Side-chain changes in an antibody Fv directed at a rhodanese domain

The target was a rhodanese domain-containing protein from Rhodospirillales, with this sequence: MLKTLLSGLGLNRSANAMSDQIKTVDAATVMGWLKDGSAVIVDVREPHEHRAGHIPGATLVPLSRFDPACVPDATGKHLVFHCQSGRRCGPASAKMVAGGYTGDIHRLSGGMAAWMAASGPVER

The binder was an antibody Fv, whose heavy and light chains began as follows: VH: QITLKESGPTLVKPTQTLTLTCTFSGFSLPNSFLKLSWIRQPPGKALEWLALIVGDNIKRNNPSLKSRLTVTKDTSKNQVVLTMTNMDPVDTATYYCARLALPPSLAYWGQGTLVTVSS VL: DIQMTQSPSSLSTSVGDRVTITCRASQGISNHLAWYQQKPGKAPKLLIYEISRLNSGVASRFSGSGSGTDFTFTISSLQPEDVATYFCQQHENGRYTFGQGTKLEIK

Modelled complex:
């Protein structure tokens, strides 16, 4: 699906190069990055989900109208996308790559559900 | 320290094309998802967003100005260039470049350059 | 496009007074709202982003609140250096729209 979506968008980059940019990361790793200030967190859920609870400092950029221009500058840091279960991060990551983002994009494995199960801090 | 500076002509005749350059420093382009915007302000009036460039492939123009605007980027020179065609006296304004930062708000602005369009 | 309507267009008040400026969006904009200060002859300065978060180095007398379509900018105790024009700005739809501004003066 991701490779097919990227091809459907007419990207000049190979599907393998885009797969190498998009990583999966667990909650424990992201918690470490938050503690040392090296994470930029993007919540790709809808506004009502963000208001109900999100990872501290997360910037809301909903997938339904995802705009790479709204993603914060992650130069020198780890860019992390989170959603409820991990599914919505794929299309958002593809739009970032199509927009010319060349860094790694870390998808939070299991989304907000896994974060809460791992006792991650939550901000409202 | 992040800096942005606009340069280009300060006087343009009606129908001519305006070319403005934004030169920036204090951040690295090759590893940055750079977000730069052009904004103008006619004397005594509100700010008007003109254009946005994000990374290599995302460019957006204010639809009210249609195809009059072109934005290009030269990474090797740390420059973003605005071209605006068919200038009219109503386009007289101070032109700013600005960088979007966390979150995508216009956190860093150049000093601006006044462009006057008259015969 | 999402229109941003500010009120009032101008305000004259005394040092120490509480200042309130409102901004209304023509449709919901989530938390994608910022406030800027602009002094004569200068570029705008970002004060507040995401409705209520102060930018680094901004004095605590500035605050923002609101939700949905209605937003408020407050100066708790006006200081002489706060004489400026204030603008709200939204970025919800990937296009940037500014309010028309509120010119703040001291009596």
């Amino acid at each position: 699906m991701l490779k097919t979506l990227l091809s459907g968008l007419g990207l000049n980059r190979s599907a393998n190069a885009m797969s190498d940019q998009i990583k999966t990361v667990d909650a424990a790793t992201v918690m470490g990055w938050l503690k040392d200030g090296s994470a930029v967190i993007v919540d790709v859920r809808e506004p009502h989900e963000h208001r109900a609870g999100h990872i501290p400092g997360a910037t809301l950029v909903p997938l339904s109208r995802f705009d790479p221009a709204c993603v914060p500058d992650a130069t020198g840091k780890h860019l992390v996308f989170h959603c409820q279960s991990g599914r919505r991060c794929g299309p958002a990551s593809a739009k970032m790559v199509a927009g010319g983002y060349t860094g790694d994009i870390h998808r939070l494995s299991g989304g907000m559900a896994a974060w809460m199960a791992a006792s991650g801090p939550v901000e409202r | 320290q992040i800096t942005l500076k606009e340069s280009g002509p300060t006087l343009v005749k009606p129908t001519q094309t305006l070319t403005l350059t934004c030169t920036f420093s204090g951040f690295s382009l090759p590893n940055s998802f750079l977000k730069l915007s052009w904004i103008r302000q006619p004397p005594g009036k509100a700010l008007e967003w003109l254009a946005l460039i994000v990374g290599d492939n995302i460019k957006r123009n204010n639809p009210s100005l249609k195809s009059r605007l072109t934005v290009t980027k030269d990474t090797s020179k740390n420059q973003v260039v605005l071209t605006m065609t068919n200038m009219d006296p109503v386009d007289t304004a101070t032109y700013y470049c600005a960088r979007l930062a966390l979150p995508p708000s216009l956190a860093y602005w150049g000093q601006g350059t006044l462009v006057t369009v008259s015969s | 496009d999402i229109q941003m309507t500010q009120s009032p267009s101008s305000l004259s008040t005394s040092v120490g007074d509480r200042v309130t400026i409102t901004c209304r969006a023509s449709q919901g904009i989530s938390n994608h709202l910022a406030w800027y200060q602009q002094k004569p002859g200068k570029a705008p300065k970002l004060l507040i982003y995401e409705i209520s978060r102060l930018n680094s180095g901004v004095a605590s007398r500035f605050s923002g609140s609101g939700s949905g379509t209605d937003f408020t900018f407050t100066i708790s105790s006006l200081q002489p250096e706060d004489v400026a024009t204030y603008f709200c700005q939204q970025h919800e739809n990937g296009r940037y729209t500014f309010g028309q501004g509120t010119k703040l003066e001291i009596k």

The site combined target loops, including G57 to V61 and V71 to K77, with the helical residues P68, A69, C70, M96, A98 and G99. It offered nonpolar side chains, exposed backbone and the acidic D67 and D73. Numbering is sequential along each chain, and binder residues are always marked heavy or light. All structures were modeled, so every effect on binding described here is a prediction, not a measurement.

The first step, heavy K35H/R60N, was predicted to impair binding severely. In the starting design, heavy K35 lay against target A69 and hydrogen-bonded to the V71 backbone, while heavy R60 in CDR-H2 formed a salt bridge with target D67. Shorter, largely neutral side chains probably could not replace these interactions, but the variant could not be placed reliably, and neither change could be blamed alone.

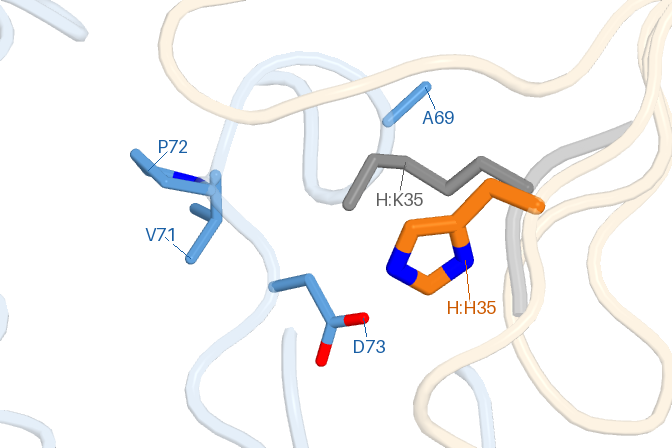
Heavy K35H is laid onto the earlier pose near target A69, V71, P72 and D73, with the old side chain gray, the new one orange and target residues blue. Throughout, dashed lines are the polar contacts of just the one model drawn; the text follows the consensus of the predictions, so the two can differ.

Heavy K35R came out behind the starting design in the prediction. Arginine preserved the charge, yet no dependable pose emerged. Its broad guanidinium group may have fitted poorly where lysine had reached the target backbone.

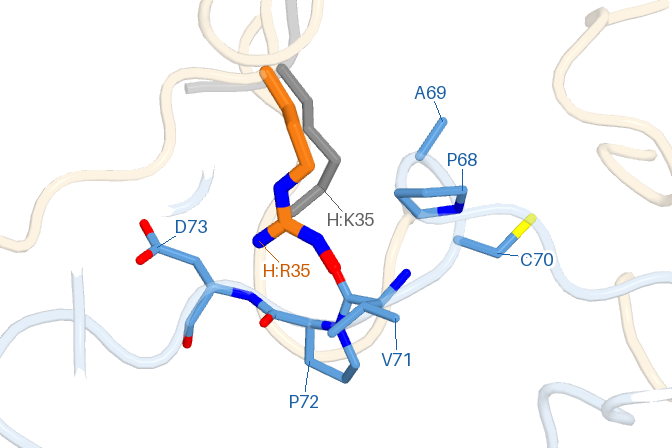
Heavy K35R is shown beside target residues P68 to D73.

The calculation strongly disfavored heavy V54W/R60H. Heavy V54 in CDR-H2 had rested on target A69, where tryptophan may have been too bulky, and histidine was unlikely to sustain the salt bridge to D67. With the pose uncertain, either change or both could have been responsible.

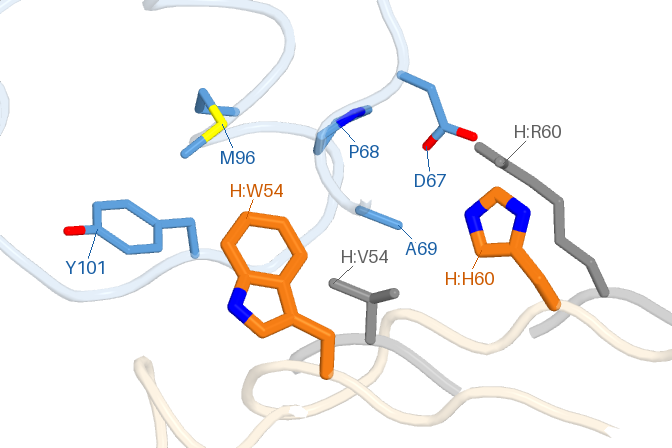
Heavy V54W/R60H is shown with target D67, P68, A69, M96 and Y101.

Heavy R60K/L100A left predicted binding about the same. Lysine kept the salt bridge to target D67, suggesting that either long, positive side chain could serve. In CDR-H3, heavy L100 had only grazed target A69, and alanine merely grazed D73. Neither change was kept.

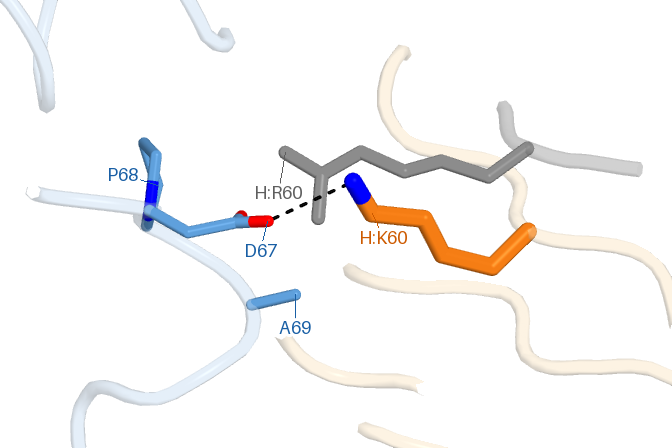
Heavy R60K is shown with target D67, P68 and A69.

Light H32A, in CDR-L1, also came out level in the prediction and was set aside. Histidine had brushed target L60, whereas alanine made no lasting contact. The salt bridge between light E92 and target R65 disappeared too, which suggested that it contributed little.

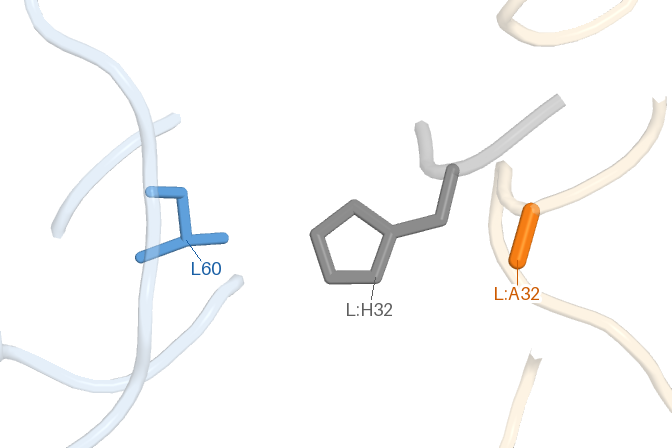
Light H32A is shown beside target L60.

Heavy P104F, in CDR-H3, was neither favored nor disfavored by the calculation. Phenylalanine retained proline's contact with target C70 and also reached T59. Elsewhere, heavy K35 traded its packing on target A69 for a hydrogen bond to that residue's backbone, and heavy N57 lost its hold on target A98 and G99. Gains and losses may have canceled, and proline stayed.

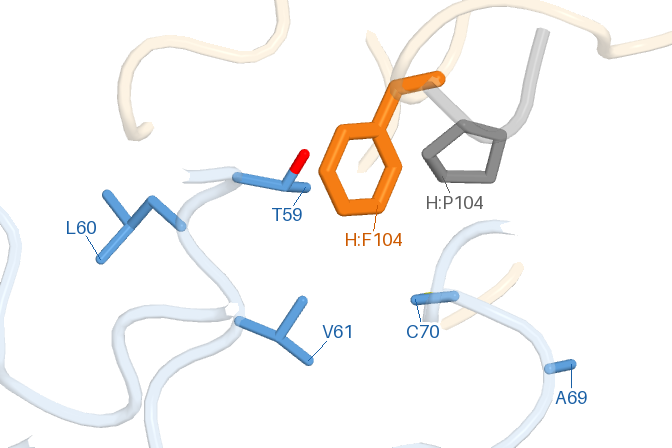
Heavy P104F is shown with target T59, L60, V61, A69 and C70.

Light G94N, in CDR-L3, made no clear difference to predicted binding. Asparagine turned a marginal contact with target D67 into a hydrogen bond, and heavy K35 gained one to the target A69 backbone, but heavy P104 no longer packed against C70. A new hydrogen bond often does little more than repay the cost of displacing water. The starting design remained the current lead.

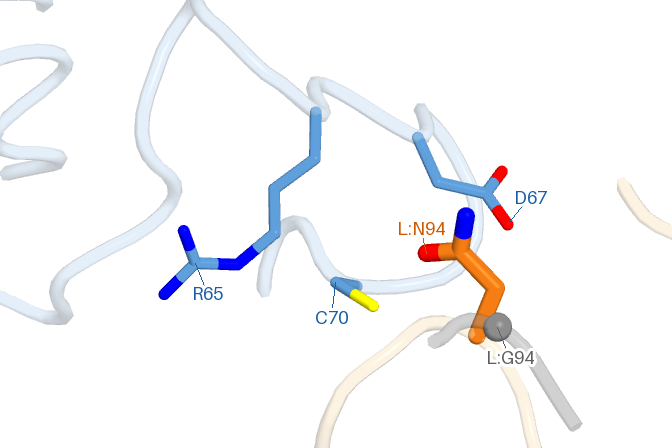
Light G94N is shown with target R65, D67 and C70.

Heavy P103G, in CDR-H3, was predicted to improve binding greatly, and the variant became the current lead. Proline had pressed against target T59, whereas glycine only skimmed A69 to P72. Elsewhere, heavy K35 gained a hydrogen bond to the target A69 backbone and heavy V54 gained packing on P68, although heavy N57 lost packing on G99. Glycine's own contacts did not explain so large an effect. Removing the rigid proline ring may have let the loop relax and the surrounding residues seat better.

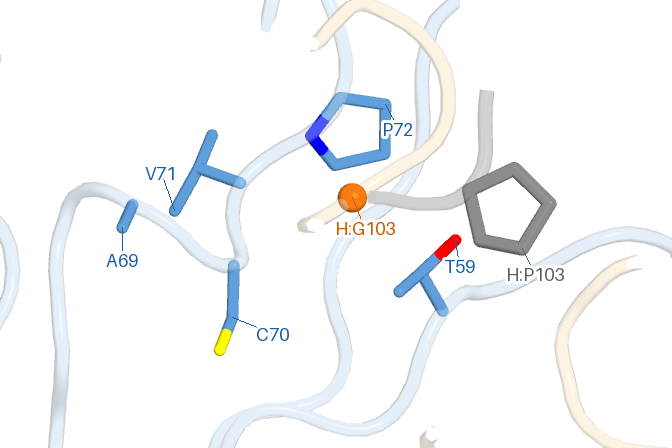
Heavy P103G is shown with target T59 and A69 to P72.

Added to that lead, light H91F in CDR-L3 came out ahead in the prediction and was carried forward. Histidine had made only glancing contact with target D67 and C70, while phenylalanine settled against A69 and C70. A hydrophobic ring probably suited these small, nonpolar side chains better than the polar imidazole did.

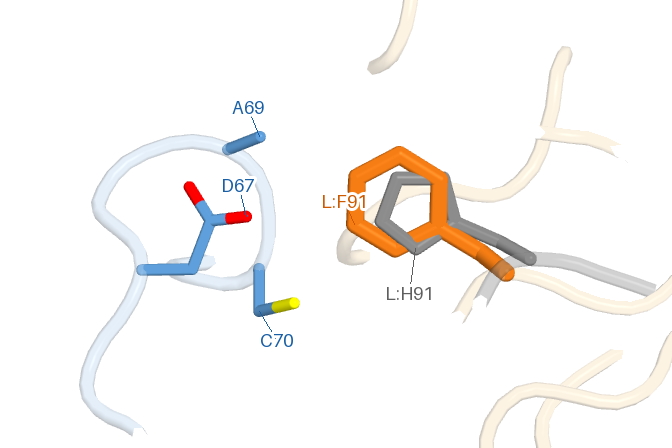
Light H91F is shown with target D67, A69 and C70.

Predicted binding was essentially unchanged by heavy N57Y in CDR-H2. In the current lead, asparagine hydrogen-bonded to the target A98 backbone and again lay against G99. Tyrosine gave up that bond and covered G99 and G100, apparently an even exchange, and was not adopted.

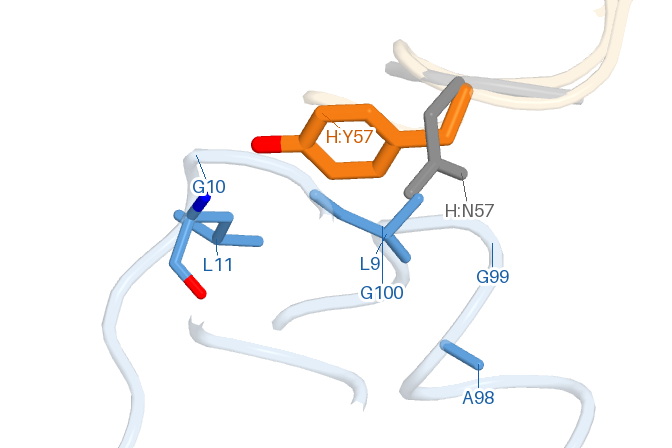
Heavy N57Y is shown with target L9 to L11 and A98 to G100.

Light H32F/F91Y was favored by the calculation, and this variant became the current lead. Light H32 had by now come to rest on target C70, and phenylalanine extended that packing to T59. Light Y91 kept the contact with target C70 and exchanged packing on A69 for packing and a hydrogen bond with D67, a natural partner for its hydroxyl. Light E50 also gained packing and a hydrogen bond with target T59, while heavy N31 lost a hydrogen bond to T75 and heavy I58 lost packing on G99. The rings plausibly matched this partly polar surface, but their separate contributions were unknown.

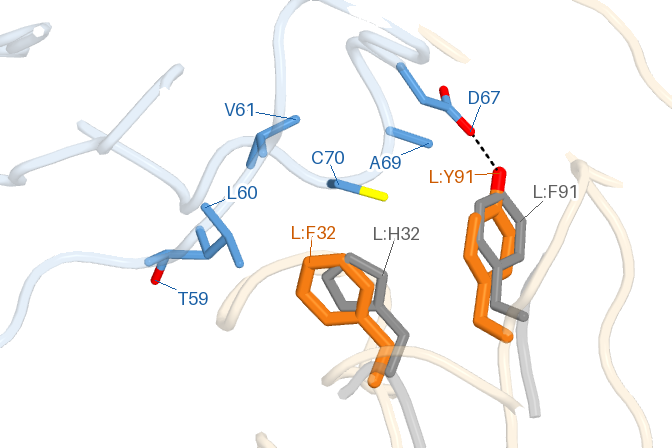
Light H32F/F91Y is shown with target T59 to V61, D67, A69 and C70.

Light R53K, in CDR-L2, tied with the current lead in the prediction and was not retained. Lysine preserved the hydrogen bond to the target G57 backbone but lacked arginine's packing there, suggesting that this packing mattered little.

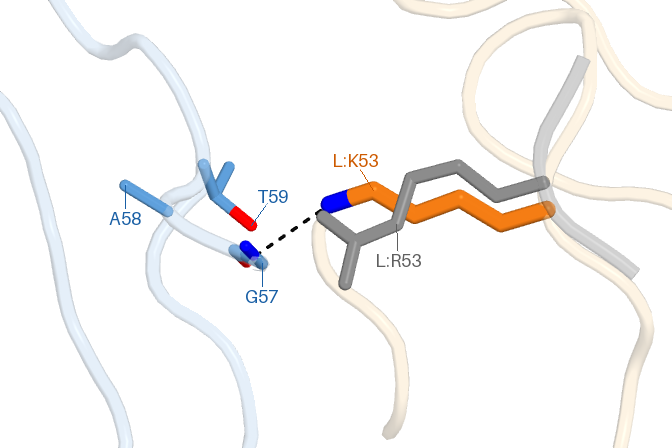
Light R53K is shown with target G57, A58 and T59.

The calculation was similarly indifferent to heavy N31T in CDR-H1. Asparagine had hydrogen-bonded to the target K77 backbone, whereas threonine scarcely reached T102. The bond appeared dispensable, though asparagine stayed in the lead.

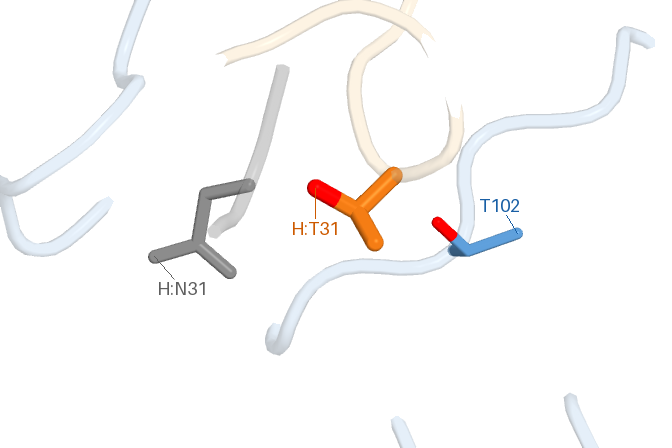
Heavy N31T is shown near target T102, with the old binder laid onto the new pose.

Heavy P30K, also in CDR-H1, had no appreciable effect on predicted binding and was not kept. Proline had shared a main-chain hydrogen bond with target G76, while lysine found no stable partner. This edge of the interface seemed tolerant of substitution.

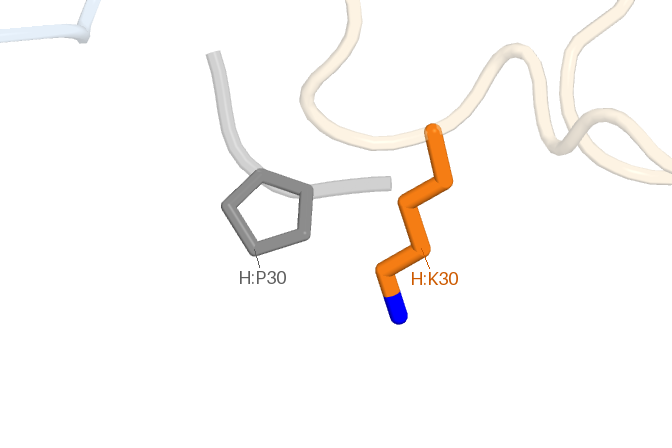
Heavy P30K is shown with the old binder laid onto the new pose and no target residue close enough to draw.

The best design overall carried heavy P103G and light H32F/H91Y. It came out far ahead of the start in the prediction, with a confidently modeled interface, and had this sequence: VH: QITLKESGPTLVKPTQTLTLTCTFSGFSLPNSFLKLSWIRQPPGKALEWLALIVGDNIKRNNPSLKSRLTVTKDTSKNQVVLTMTNMDPVDTATYYCARLALGPSLAYWGQGTLVTVSS VL: DIQMTQSPSSLSTSVGDRVTITCRASQGISNFLAWYQQKPGKAPKLLIYEISRLNSGVASRFSGSGSGTDFTFTISSLQPEDVATYFCQQYENGRYTFGQGTKLEIK

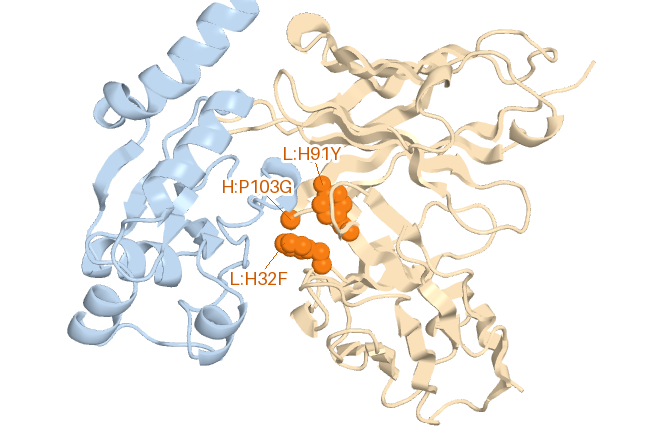
The whole final complex is shown with the target pale blue, the binder pale orange and side chains that differ from the start as orange spheres.

Taken together, the predictions favored a binder centered on target D67 to D73. Positive side chains met the acids, with arginine or lysine at heavy 60 facing D67 and heavy R99 facing D73, while lysine at heavy 35 bonded to the backbone between them. Heavy F33, V54 and I58 covered the nonpolar surface around target P68. Glycine was preferred to proline at heavy 103, probably for its flexibility, and the pairing of light F32 and Y91 supplied aromatic packing around target C70 and a hydroxyl for D67.

The predictions argued against arginine at heavy 35, and against combining loss of the heavy 60 charge with histidine at heavy 35 or tryptophan at heavy 54. Larger rings at heavy 57 and 104 brought no predicted gain, nor did the peripheral changes at heavy 30, heavy 31 and light 53.